A binder for this site has to cover nonpolar side chains while accommodating the charged groups right beside them. The target is a ribosomal protein L7Ae/L30e/S12e/Gadd45 domain-containing protein from Yanshouia hominis, and the site spans a helix and the neighbouring strands, where leucines, alanines and a phenylalanine lie among lysines and acidic residues. Burying nonpolar surface is generally favorable, whereas taking water away from a charge is costly unless a suitable partner replaces it.

The target sequence is: MKGNLLGLLNICRKAGKLKLGFDPAAASLGRDAQLLLFTADVSPKTKARMLQKAEGLPVKALDLTETSDTVYHTIGKRVAVMAVTDKGLAERAAALHSTDAQAVQTDTTNG

The starting binder is a 119-residue nanobody (VHH): QVQLVESGGGLVQAGGSLRLSCAASGSTSGIILLGWYRQAPGKQRELVATIIGDDGTDYADSVKGRFTISRDNAKNTVYLQMNSLKPEDTAVYYCRHLGLRGINIPSYWGQGTQVTVSS

The two are predicted to dock like this:
């Protein structure tokens, strides 16, 4: 609803639970990273590098529909990669993303 | 679910060439990195080559200049052209896809294809 995911990410940032940028997100892997986030304009190479680092770790990831420009205007830093480091906030962010994704698609296909 | 099937392996003399293929079936949406890995007897599986997008290629130092990774999006197939083969290239070669689907980071592996390079 009304940009709820970015609003939640701003709450994460204010609580000190949002890593902003590739290097801080990568440093949180294997420690407290719970959810990786990629902006719509992240380069495929950058995204692949992070996903390779995350493989085998208990971390989830999602694609934002927002660009790094929108993140800049909402969160205050221009980044293409972020990580949420609080389990409860990460679960809530994932739930908001799943609801948005289902609302955009007209059906749930088999598979 | 993505299923990967490698083909094109076999026995070849040193200095020869082989072309490996990896056909993907199922939904490949969200797959970002396609790659080839190999495992020689008694050794750990190692990266050989990756491709990201159409031209973001990367290679292990041991194969640079000899191996070329490429893809055909229409056929959902990734290739490894292996030239100037050496006995040290003898291994089972595995195809890999890595991506992001929903909130999951799926990684898919093929069954492997044997490449044997005789001296």
């Amino acid at each position: 609803m009304k940009g709820n995911l970015l609003g939640l990410l701003n709450i994460c940032r204010k609580a000190g639970k949002l890593k902003l940028g590739f290097d801080p997100a990568a440093a949180s892997l294997g420690r407290d990273a719970q959810l990786l986030l990629f902006t719509a304009d992240v380069s495929p190479k950058t995204k692949a590098r992070m996903l390779q680092k995350a493989e085998g770790l208990p971390v989830k990831a999602l694609d934002l529909t927002e660009t790094s420009d929108t993140v800049y205007h909402t969160i205050g830093k221009r980044v293409a990669v972020m990580a949420v480091t609080d389990k409860g906030l990460a679960e809530r962010a994932a739930a908001l993303h799943s609801t948005d994704a289902q609302a955009v698609q007209t059906d749930t296909t088999n598979g | 679910q993505v299923q990967l099937v490698e083909s094109g392996g076999g026995l070849v003399q040193a200095g020869g060439s082989l072309r490996l293929s990896c056909a993907a079936s199922g939904s490949t949406s969200g797959i970002i990195l396609l790659g080839w890995y190999r495992q020689a007897p008694g050794k750990q599986r190692e990266l050989v080559a990756t491709i990201i997008g159409d031209d973001g290629t990367d290679y292990a130092d041991s194969v640079k200049g000899r191996f070329t990774i490429s893809r055909d999006n229409a056929k959902n197939t990734v290739y490894l052209q292996m030239n100037s083969l050496k006995p040290e290239d003898t291994a089972v070669y595995y195809c890999r896809h890595l991506g992001l689907r929903g909130i999951n980071i799926p990684s898919y592996w093929g069954q492997g294809t044997q490449v044997t390079v005789s001296s």

Residues are numbered sequentially along each chain, without an antibody numbering scheme. Every structure and outcome here is a computed view of the interface, and none is a laboratory measurement.

All three of the binder's recognition loops meet the target. Ile32 and Leu33 in CDR1 and Ile52 in CDR2 rest on the target helix, between Pro44 and Gln52. In CDR3, Leu98, Leu100 and Ile105 cover a patch that includes target Phe38, Leu51, Ala61 and Leu62, while the backbone of Ile103 hydrogen bonds to that of target Ala61. Binder Arg96 and Ser107 engage target Glu55, and binder Asn104 engages target Lys60. Each mutant is built on the current lead, meaning the best design so far, and is compared with it.

Leu100Glu, in CDR3, is predicted to impair binding. The leucine lies against target Phe38, Ala61 and Leu62, whereas the mutant cannot be placed on the target with confidence. A plausible reason is that a carboxylate would have to shed water to occupy this nonpolar patch, with little in return. The starting design remains the current lead.

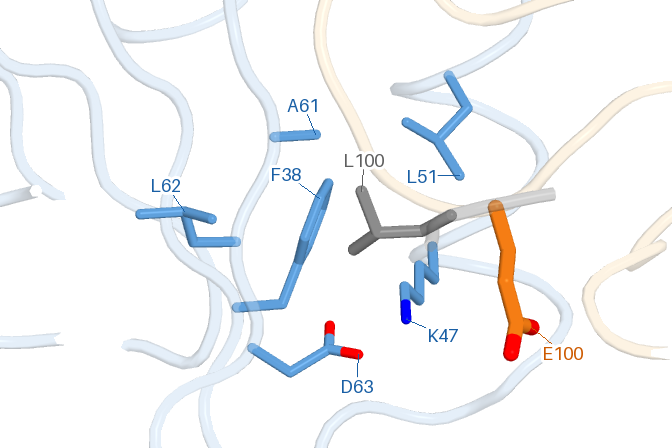
Leu100Glu is shown with the old side chain in gray, the new one in orange, and target residues including Phe38, Ala61 and Leu62 in blue. Only one of the repeated predictions is pictured each time, with dashes for its possible hydrogen bonds; the description keeps to bonds found in a majority of the models.

If you make Leu33Arg in CDR1, predicted binding goes down sharply. Leu33 rests on Ala48 and Gln52 of the target helix, and with arginine no reliable binding arrangement emerges. A long, positive side chain probably fits poorly against a helix that already carries Lys45, Lys47 and Arg49. The leucine stays.

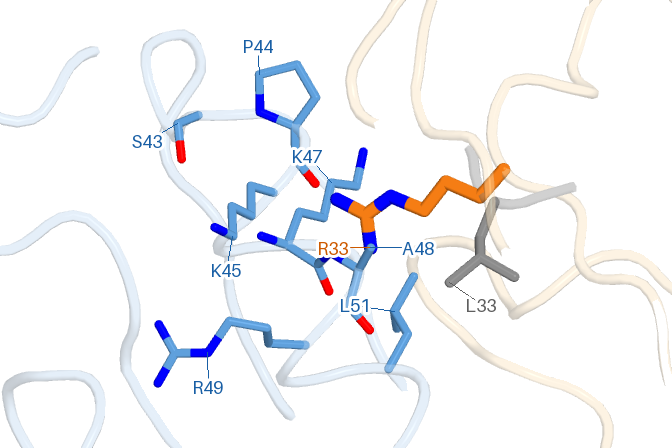
Leu33Arg is laid onto the earlier design's pose, beside target Lys45, Lys47, Ala48 and Arg49.

With Leu100Phe and Ser107Ala, both in CDR3, the binder is computed to bind more weakly than the current lead. Leu100 normally covers the patch around target Phe38, and Ser107 hydrogen bonds to target Glu55, but the mutant's placement is uncertain. A rigid ring may fit badly, or the missing hydroxyl may matter. The pair cannot separate these explanations, and neither mutation is kept.

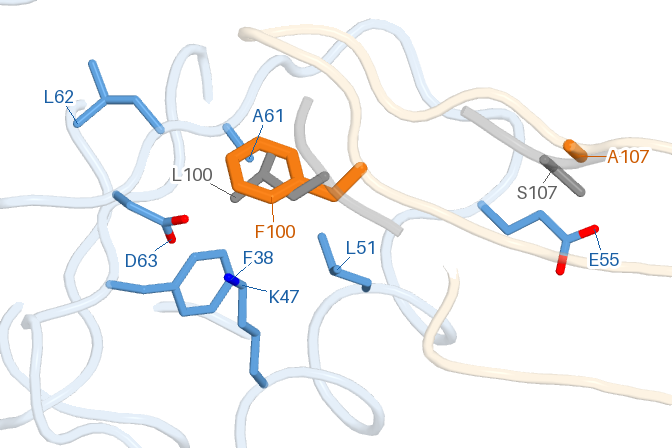
Leu100Phe and Ser107Ala appear with target Phe38, Leu51, Glu55 and Leu62.

Leu98Arg, in CDR3, is expected to make a looser binder. Leu98 sits against target Leu51 and Gln52, and the mutant has no dependable pose from which to read new contacts. Two leucines in contact shield each other from water, a benefit that a charged replacement would likely spoil. Leu98 is retained.

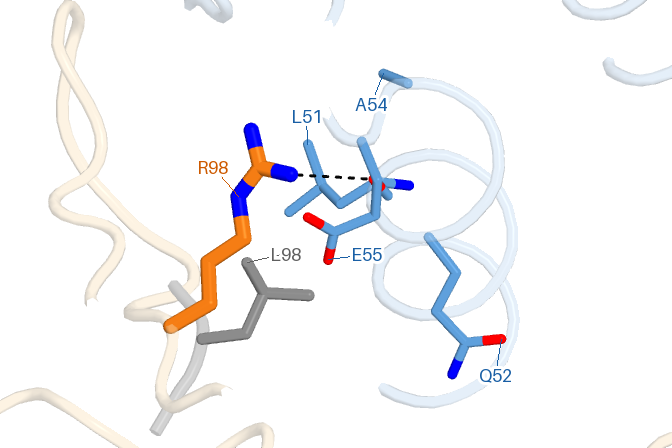
Leu98Arg is shown near target Leu51, Gln52, Ala54 and Glu55.

With Leu100Met in CDR3, the predicted affinity rises. Methionine keeps the leucine's contacts with target Phe38, Ala61 and Leu62, and also reaches Lys47, Leu51 and Asp63. It is still nonpolar, but it is longer and unbranched, which probably lets it follow the surface between helix and strand more closely. This mutant becomes the current lead.

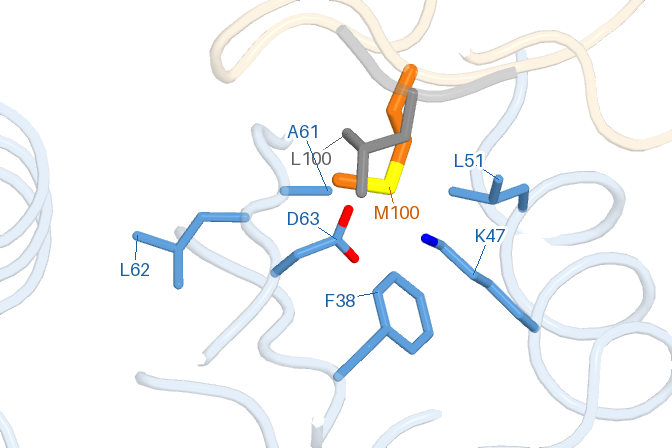
Leu100Met is shown among target Phe38, Lys47, Leu51, Ala61, Leu62 and Asp63.

Arg96Trp, at the base of CDR3, is predicted to improve binding greatly. Arginine forms a salt bridge with target Glu55, while tryptophan hydrogen bonds to that glutamate and lies against both it and Gln52. Elsewhere, binder Leu98 gains contact with Glu55, and Met100 loses target Lys47 and Asp63. Surface salt bridges are often worth little, because water already serves both charges well. The indole may do better by supplying a hydrogen bond donor and a broad packing face together. Trp96 joins Met100 in the current lead.

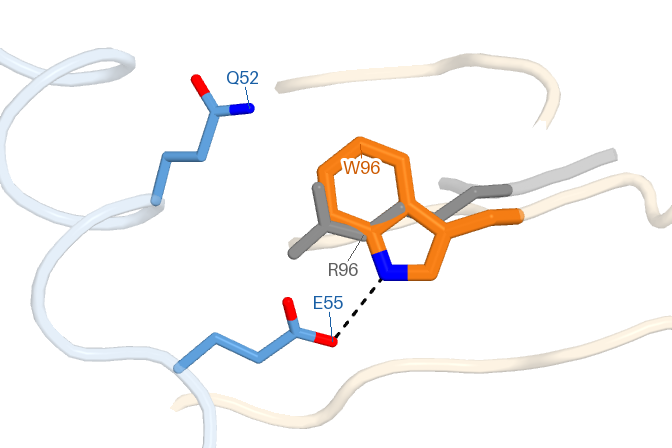
Arg96Trp is shown with target Gln52 and Glu55.

If you make Ser29Leu and Leu33Ala together in CDR1, modelled binding drops steeply. Ser29 only grazes target Asn110, and leucine there finds no lasting partner. Leu33 rests on target Gln52 in this lead, whereas alanine just brushes Ala48. Binder Trp96 also loses its packing against target Glu55. Shortening residue 33 plausibly leaves a gap over the helix, although Leu29 may share the blame. Both mutations are dropped.

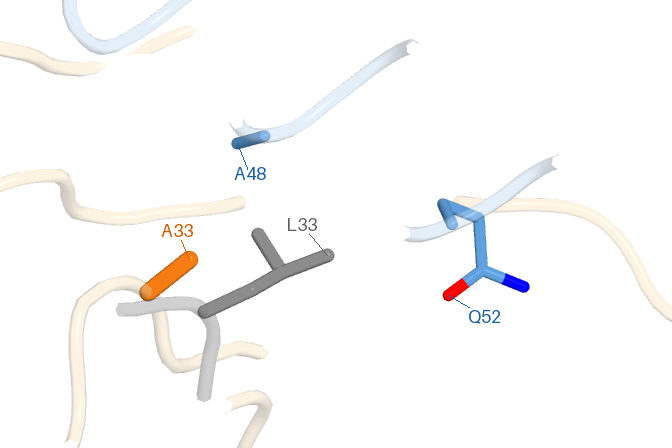
Leu33Ala is shown beside target Ala48 and Gln52.

With Leu33Met in CDR1, the binder is computed to bind about as strongly as the current lead. Methionine preserves the contact with target Gln52 and adds Ala48. The position seems to tolerate another nonpolar side chain of similar volume, and an added contact need not bring a gain. The lead keeps Leu33.

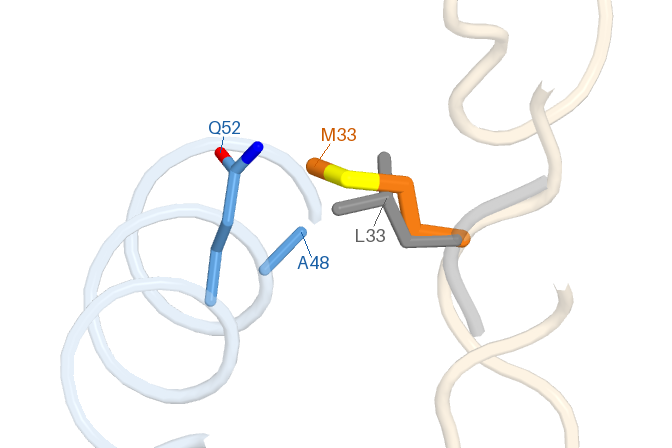
Leu33Met appears with target Ala48 and Gln52.

Asn104Gln, in CDR3, is expected to loosen binding. Asparagine hydrogen bonds to target Lys60, while glutamine lies against the lysine without that bond. The two share an amide group, so the extra methylene probably carries it out of position: hydrogen bonds depend on distance and angle as well as chemistry. Asn104 stays.

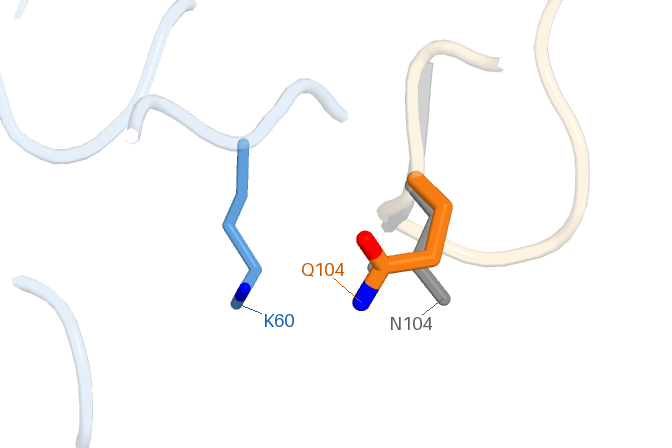
Asn104Gln is shown next to target Lys60.

With Ser107Asp in CDR3, the predicted affinity falls sharply. The serine nestles against target Glu55 and hydrogen bonds to it, but the mutant finds no convincing position on the target. Aspartate replaces a hydrogen bond donor with a negative charge, so repulsion from the glutamate is a likely cause. The mutation is discarded.

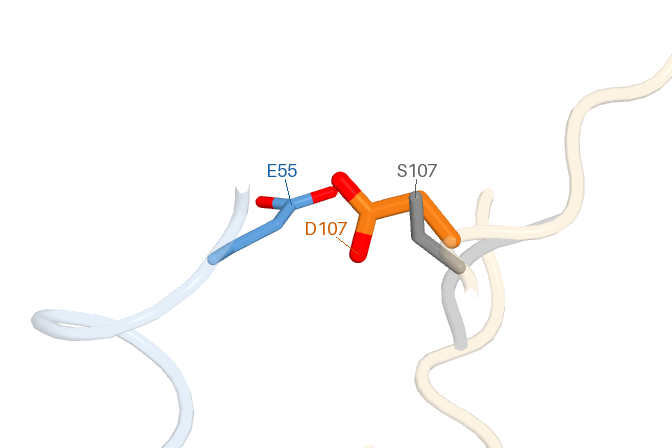
Ser107Asp is laid onto the earlier design's pose, next to target Glu55.

Leu34Lys in CDR1 and Gly56Asp in CDR2 are together predicted to improve binding. Residue 34 has no persistent target contact before or after, and residue 56 only skims target Lys45 in either form. Binder Met100 regains its contact with target Asp63. Attraction between Asp56 and Lys45 is conceivable, but the contacts do not really explain the gain, and neither mutation can be credited alone. Both enter the current lead, alongside Trp96 and Met100.

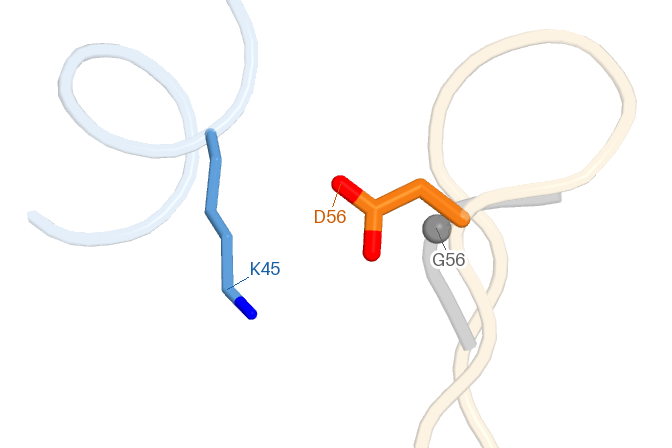
Gly56Asp is shown near target Lys45.

If you make Asn104Arg in CDR3, computed binding goes down. The hydrogen bond to target Lys60 disappears, and arginine makes only glancing contact with Ala61. An arginine side chain cannot accept a hydrogen bond from lysine as an amide oxygen can, and the like charges probably keep apart. The lead is unchanged.

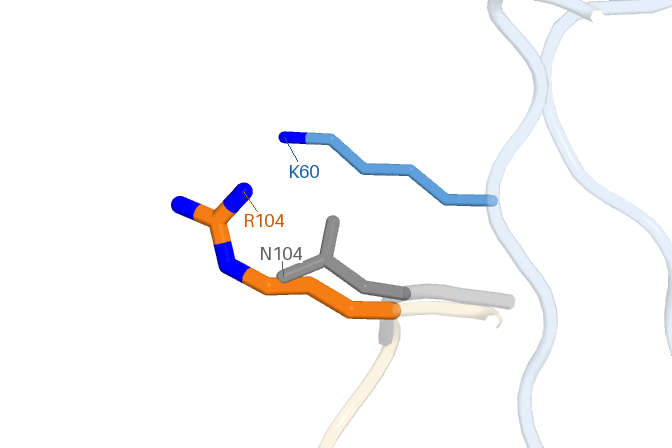
Asn104Arg is shown with target Lys60.

With Ser29Ala in CDR1 and Asn104Arg in CDR3, the binder is modelled as binding more weakly than the current lead. Residue 29 has no regular target partner in either form, and Arg104 again trades the bond to target Lys60 for a light touch on Ala61. Since Asn104Arg alone gives a similar result, it is enough to account for this one. Neither mutation is carried forward.

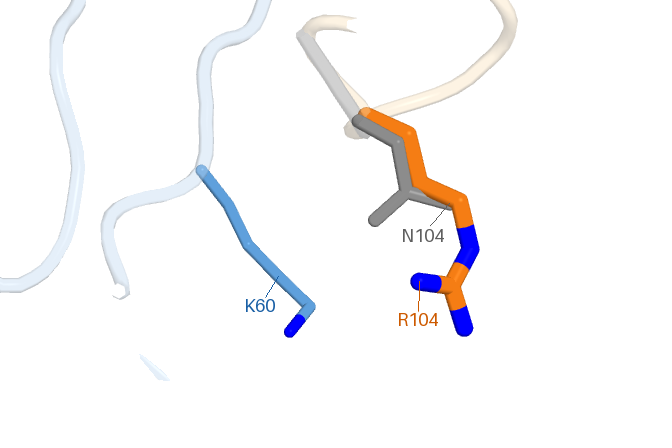
The Asn104Arg mutation of this pair is shown beside target Lys60.

Pro106Ala, in CDR3, is expected to make a much looser binder. The proline has no sustained contact with the target, yet without it the binder cannot be positioned reliably. Direct contacts therefore offer no explanation. Proline restricts the backbone, and this one lies between Ile105 and Ser107, so it may hold those interface residues in place. It stays in the lead.

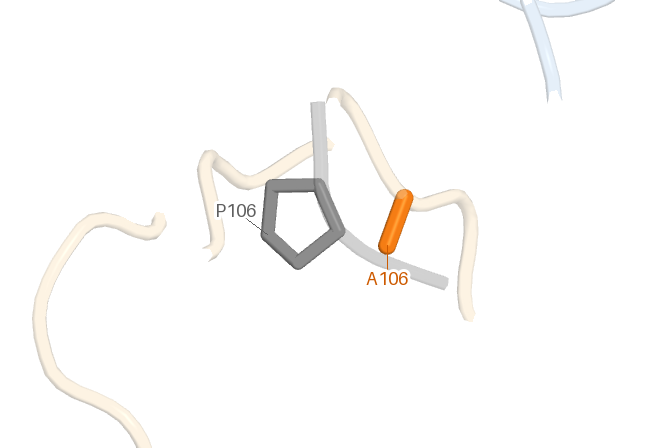
Pro106Ala is shown with no target residue close enough to be drawn.

With Arg101Asp in CDR3, the modelled affinity falls. Neither side chain consistently touches the target, so the cause is not evident from contacts. Reversing the charge might alter the loop's shape or its longer-range electrostatics, given that the adjacent Met100 touches target Asp63. Arg101 is kept.

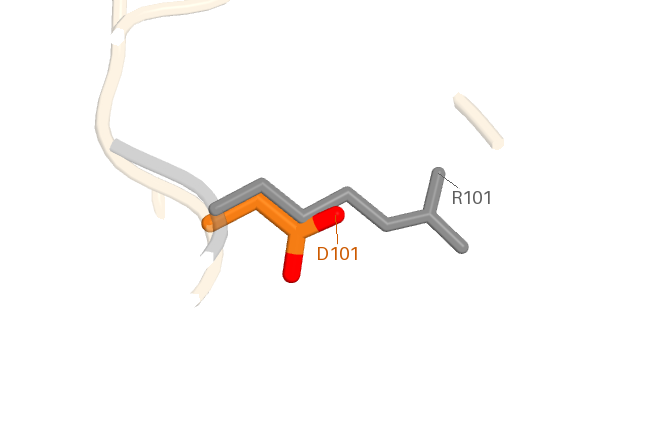
Arg101Asp is shown without target residues, as none lies near enough to draw.

Ser29Ala in CDR1 and Trp96Arg in CDR3 are together predicted to impair binding. Residue 29 still makes no stable target contact. Arg96 restores the salt bridge with target Glu55 but gives up the tryptophan's packing on Gln52 and Glu55. The loss agrees with the earlier gain from Arg96Trp alone, which suggests that the ring is worth more here than the charge. The current lead stands.

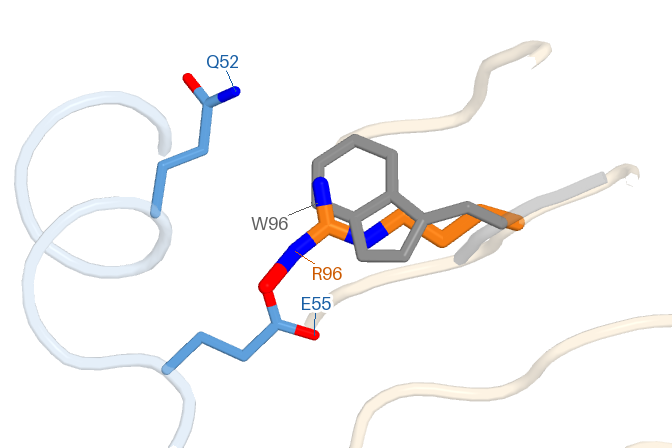
Trp96Arg is shown with target Gln52 and Glu55.

If you make Ser29Ala alone in CDR1, predicted binding stays about where it is. Neither serine nor alanine holds a contact with the target, so the hydroxyl appears dispensable. This supports assigning the losses in the two pairs containing Ser29Ala to Asn104Arg and Trp96Arg. The lead retains Ser29.

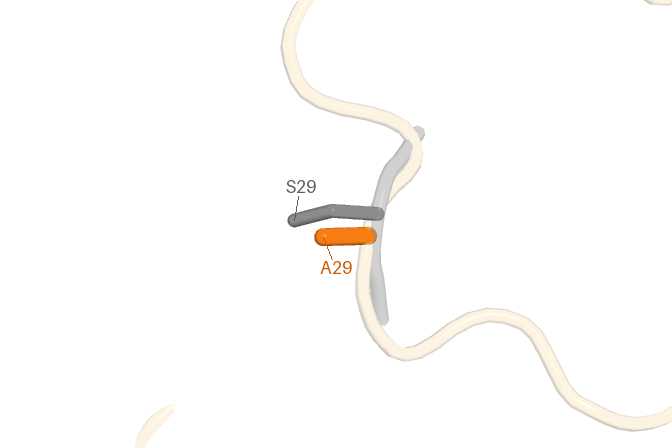
Ser29Ala is shown with no target residue within drawing distance.

Asn104Asp and Ile105Leu, both in CDR3, are expected to make a far looser binder. In the lead, Asn104 bonds to target Lys60 and Ile105 fits against target Leu51, Val59 and Ala61, whereas the mutant has no trustworthy pose. Both changes look mild, since aspartate could pair with lysine and leucine is an isomer of isoleucine. The new charge, the shifted branch point or both may nevertheless disturb the loop's fit along the target strand. Neither is kept.

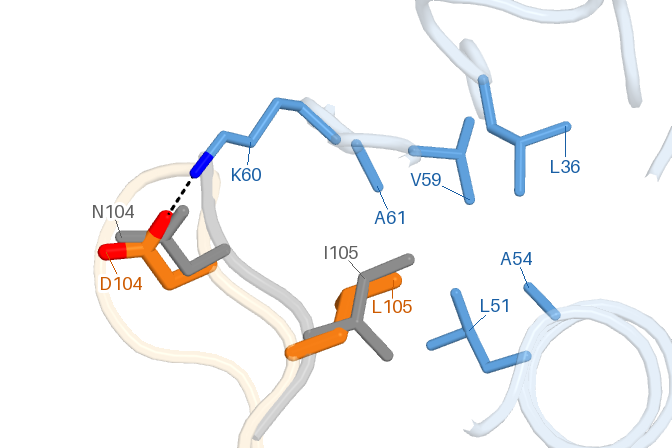
Asn104Asp and Ile105Leu are shown with target Leu51, Val59, Lys60 and Ala61.

With Leu33Tyr in CDR1 and Leu98Arg in CDR3, the computed affinity falls steeply. Leu33 covers target Ala48 and Gln52, and Leu98 covers Leu51, Gln52 and Glu55, but the mutant's position is unresolved. Leu98Arg is already unfavorable by itself in the starting design. A bulky tyrosine may add crowding against the helix, though its share is not isolated. Both leucines stay.

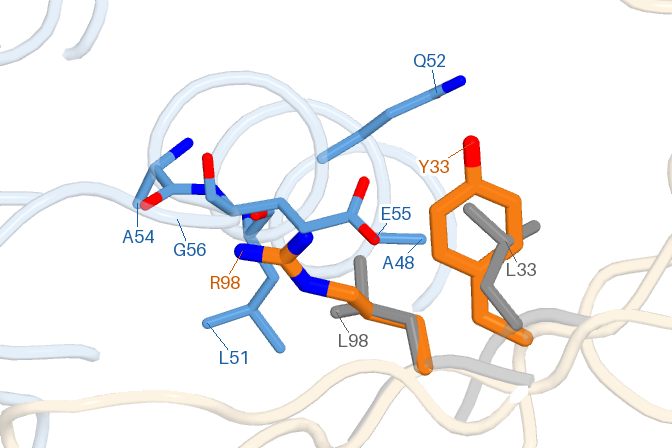
Leu33Tyr and Leu98Arg are laid onto the earlier design's pose, with target Ala48, Leu51, Gln52 and Glu55.

The best design overall carries Leu34Lys, Gly56Asp, Arg96Trp and Leu100Met. It is predicted to bind far better than the starting nanobody, and its interface is modelled with confidence.

Its sequence is: QVQLVESGGGLVQAGGSLRLSCAASGSTSGIILKGWYRQAPGKQRELVATIIGDDDTDYADSVKGRFTISRDNAKNTVYLQMNSLKPEDTAVYYCWHLGMRGINIPSYWGQGTQVTVSS

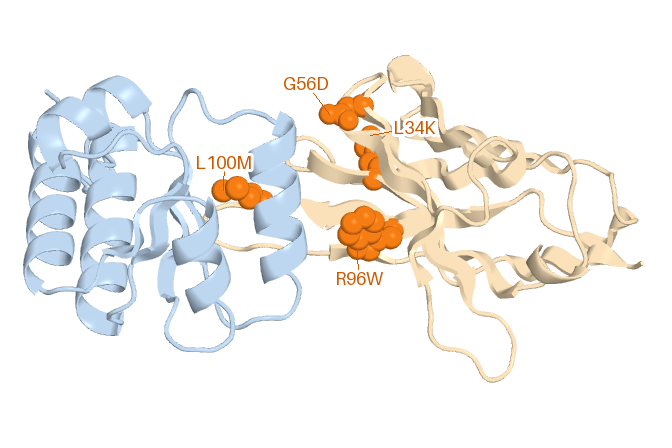
The whole final complex is shown with the target in pale blue, the binder in pale orange, and the side chains that differ from the start as orange spheres.

Against this target, the predictions favor a nonpolar centre, supplied mainly by CDR3, with well-placed, uncharged hydrogen bonding groups around it. Binder Leu98, Met100 and Ile105 cover the surface around target Phe38, Leu51 and Ala61, with flexible methionine preferred to leucine at 100. Binder Ile32, Ile52 and a medium-sized nonpolar residue at 33, either leucine or methionine, cover the helix, while the backbone of Ile103 pairs with the target strand. Target Glu55 is best served by tryptophan at 96 and serine at 107, and target Lys60 by the short amide of Asn104.

The predictions also favor keeping binder Pro106, Arg101 and the pair Lys34 and Asp56, although these make little or no direct contact. They disfavor arginine at 33, 98 or 104, a negative charge at 100, 101 or 107, and a longer amide at 104. Alanine or tyrosine at 33, phenylalanine at 100, aspartate at 104, leucine at 105 and alanine at 107 all call for caution, but each appears only in an unfavorable double mutant, so its individual cost is unknown.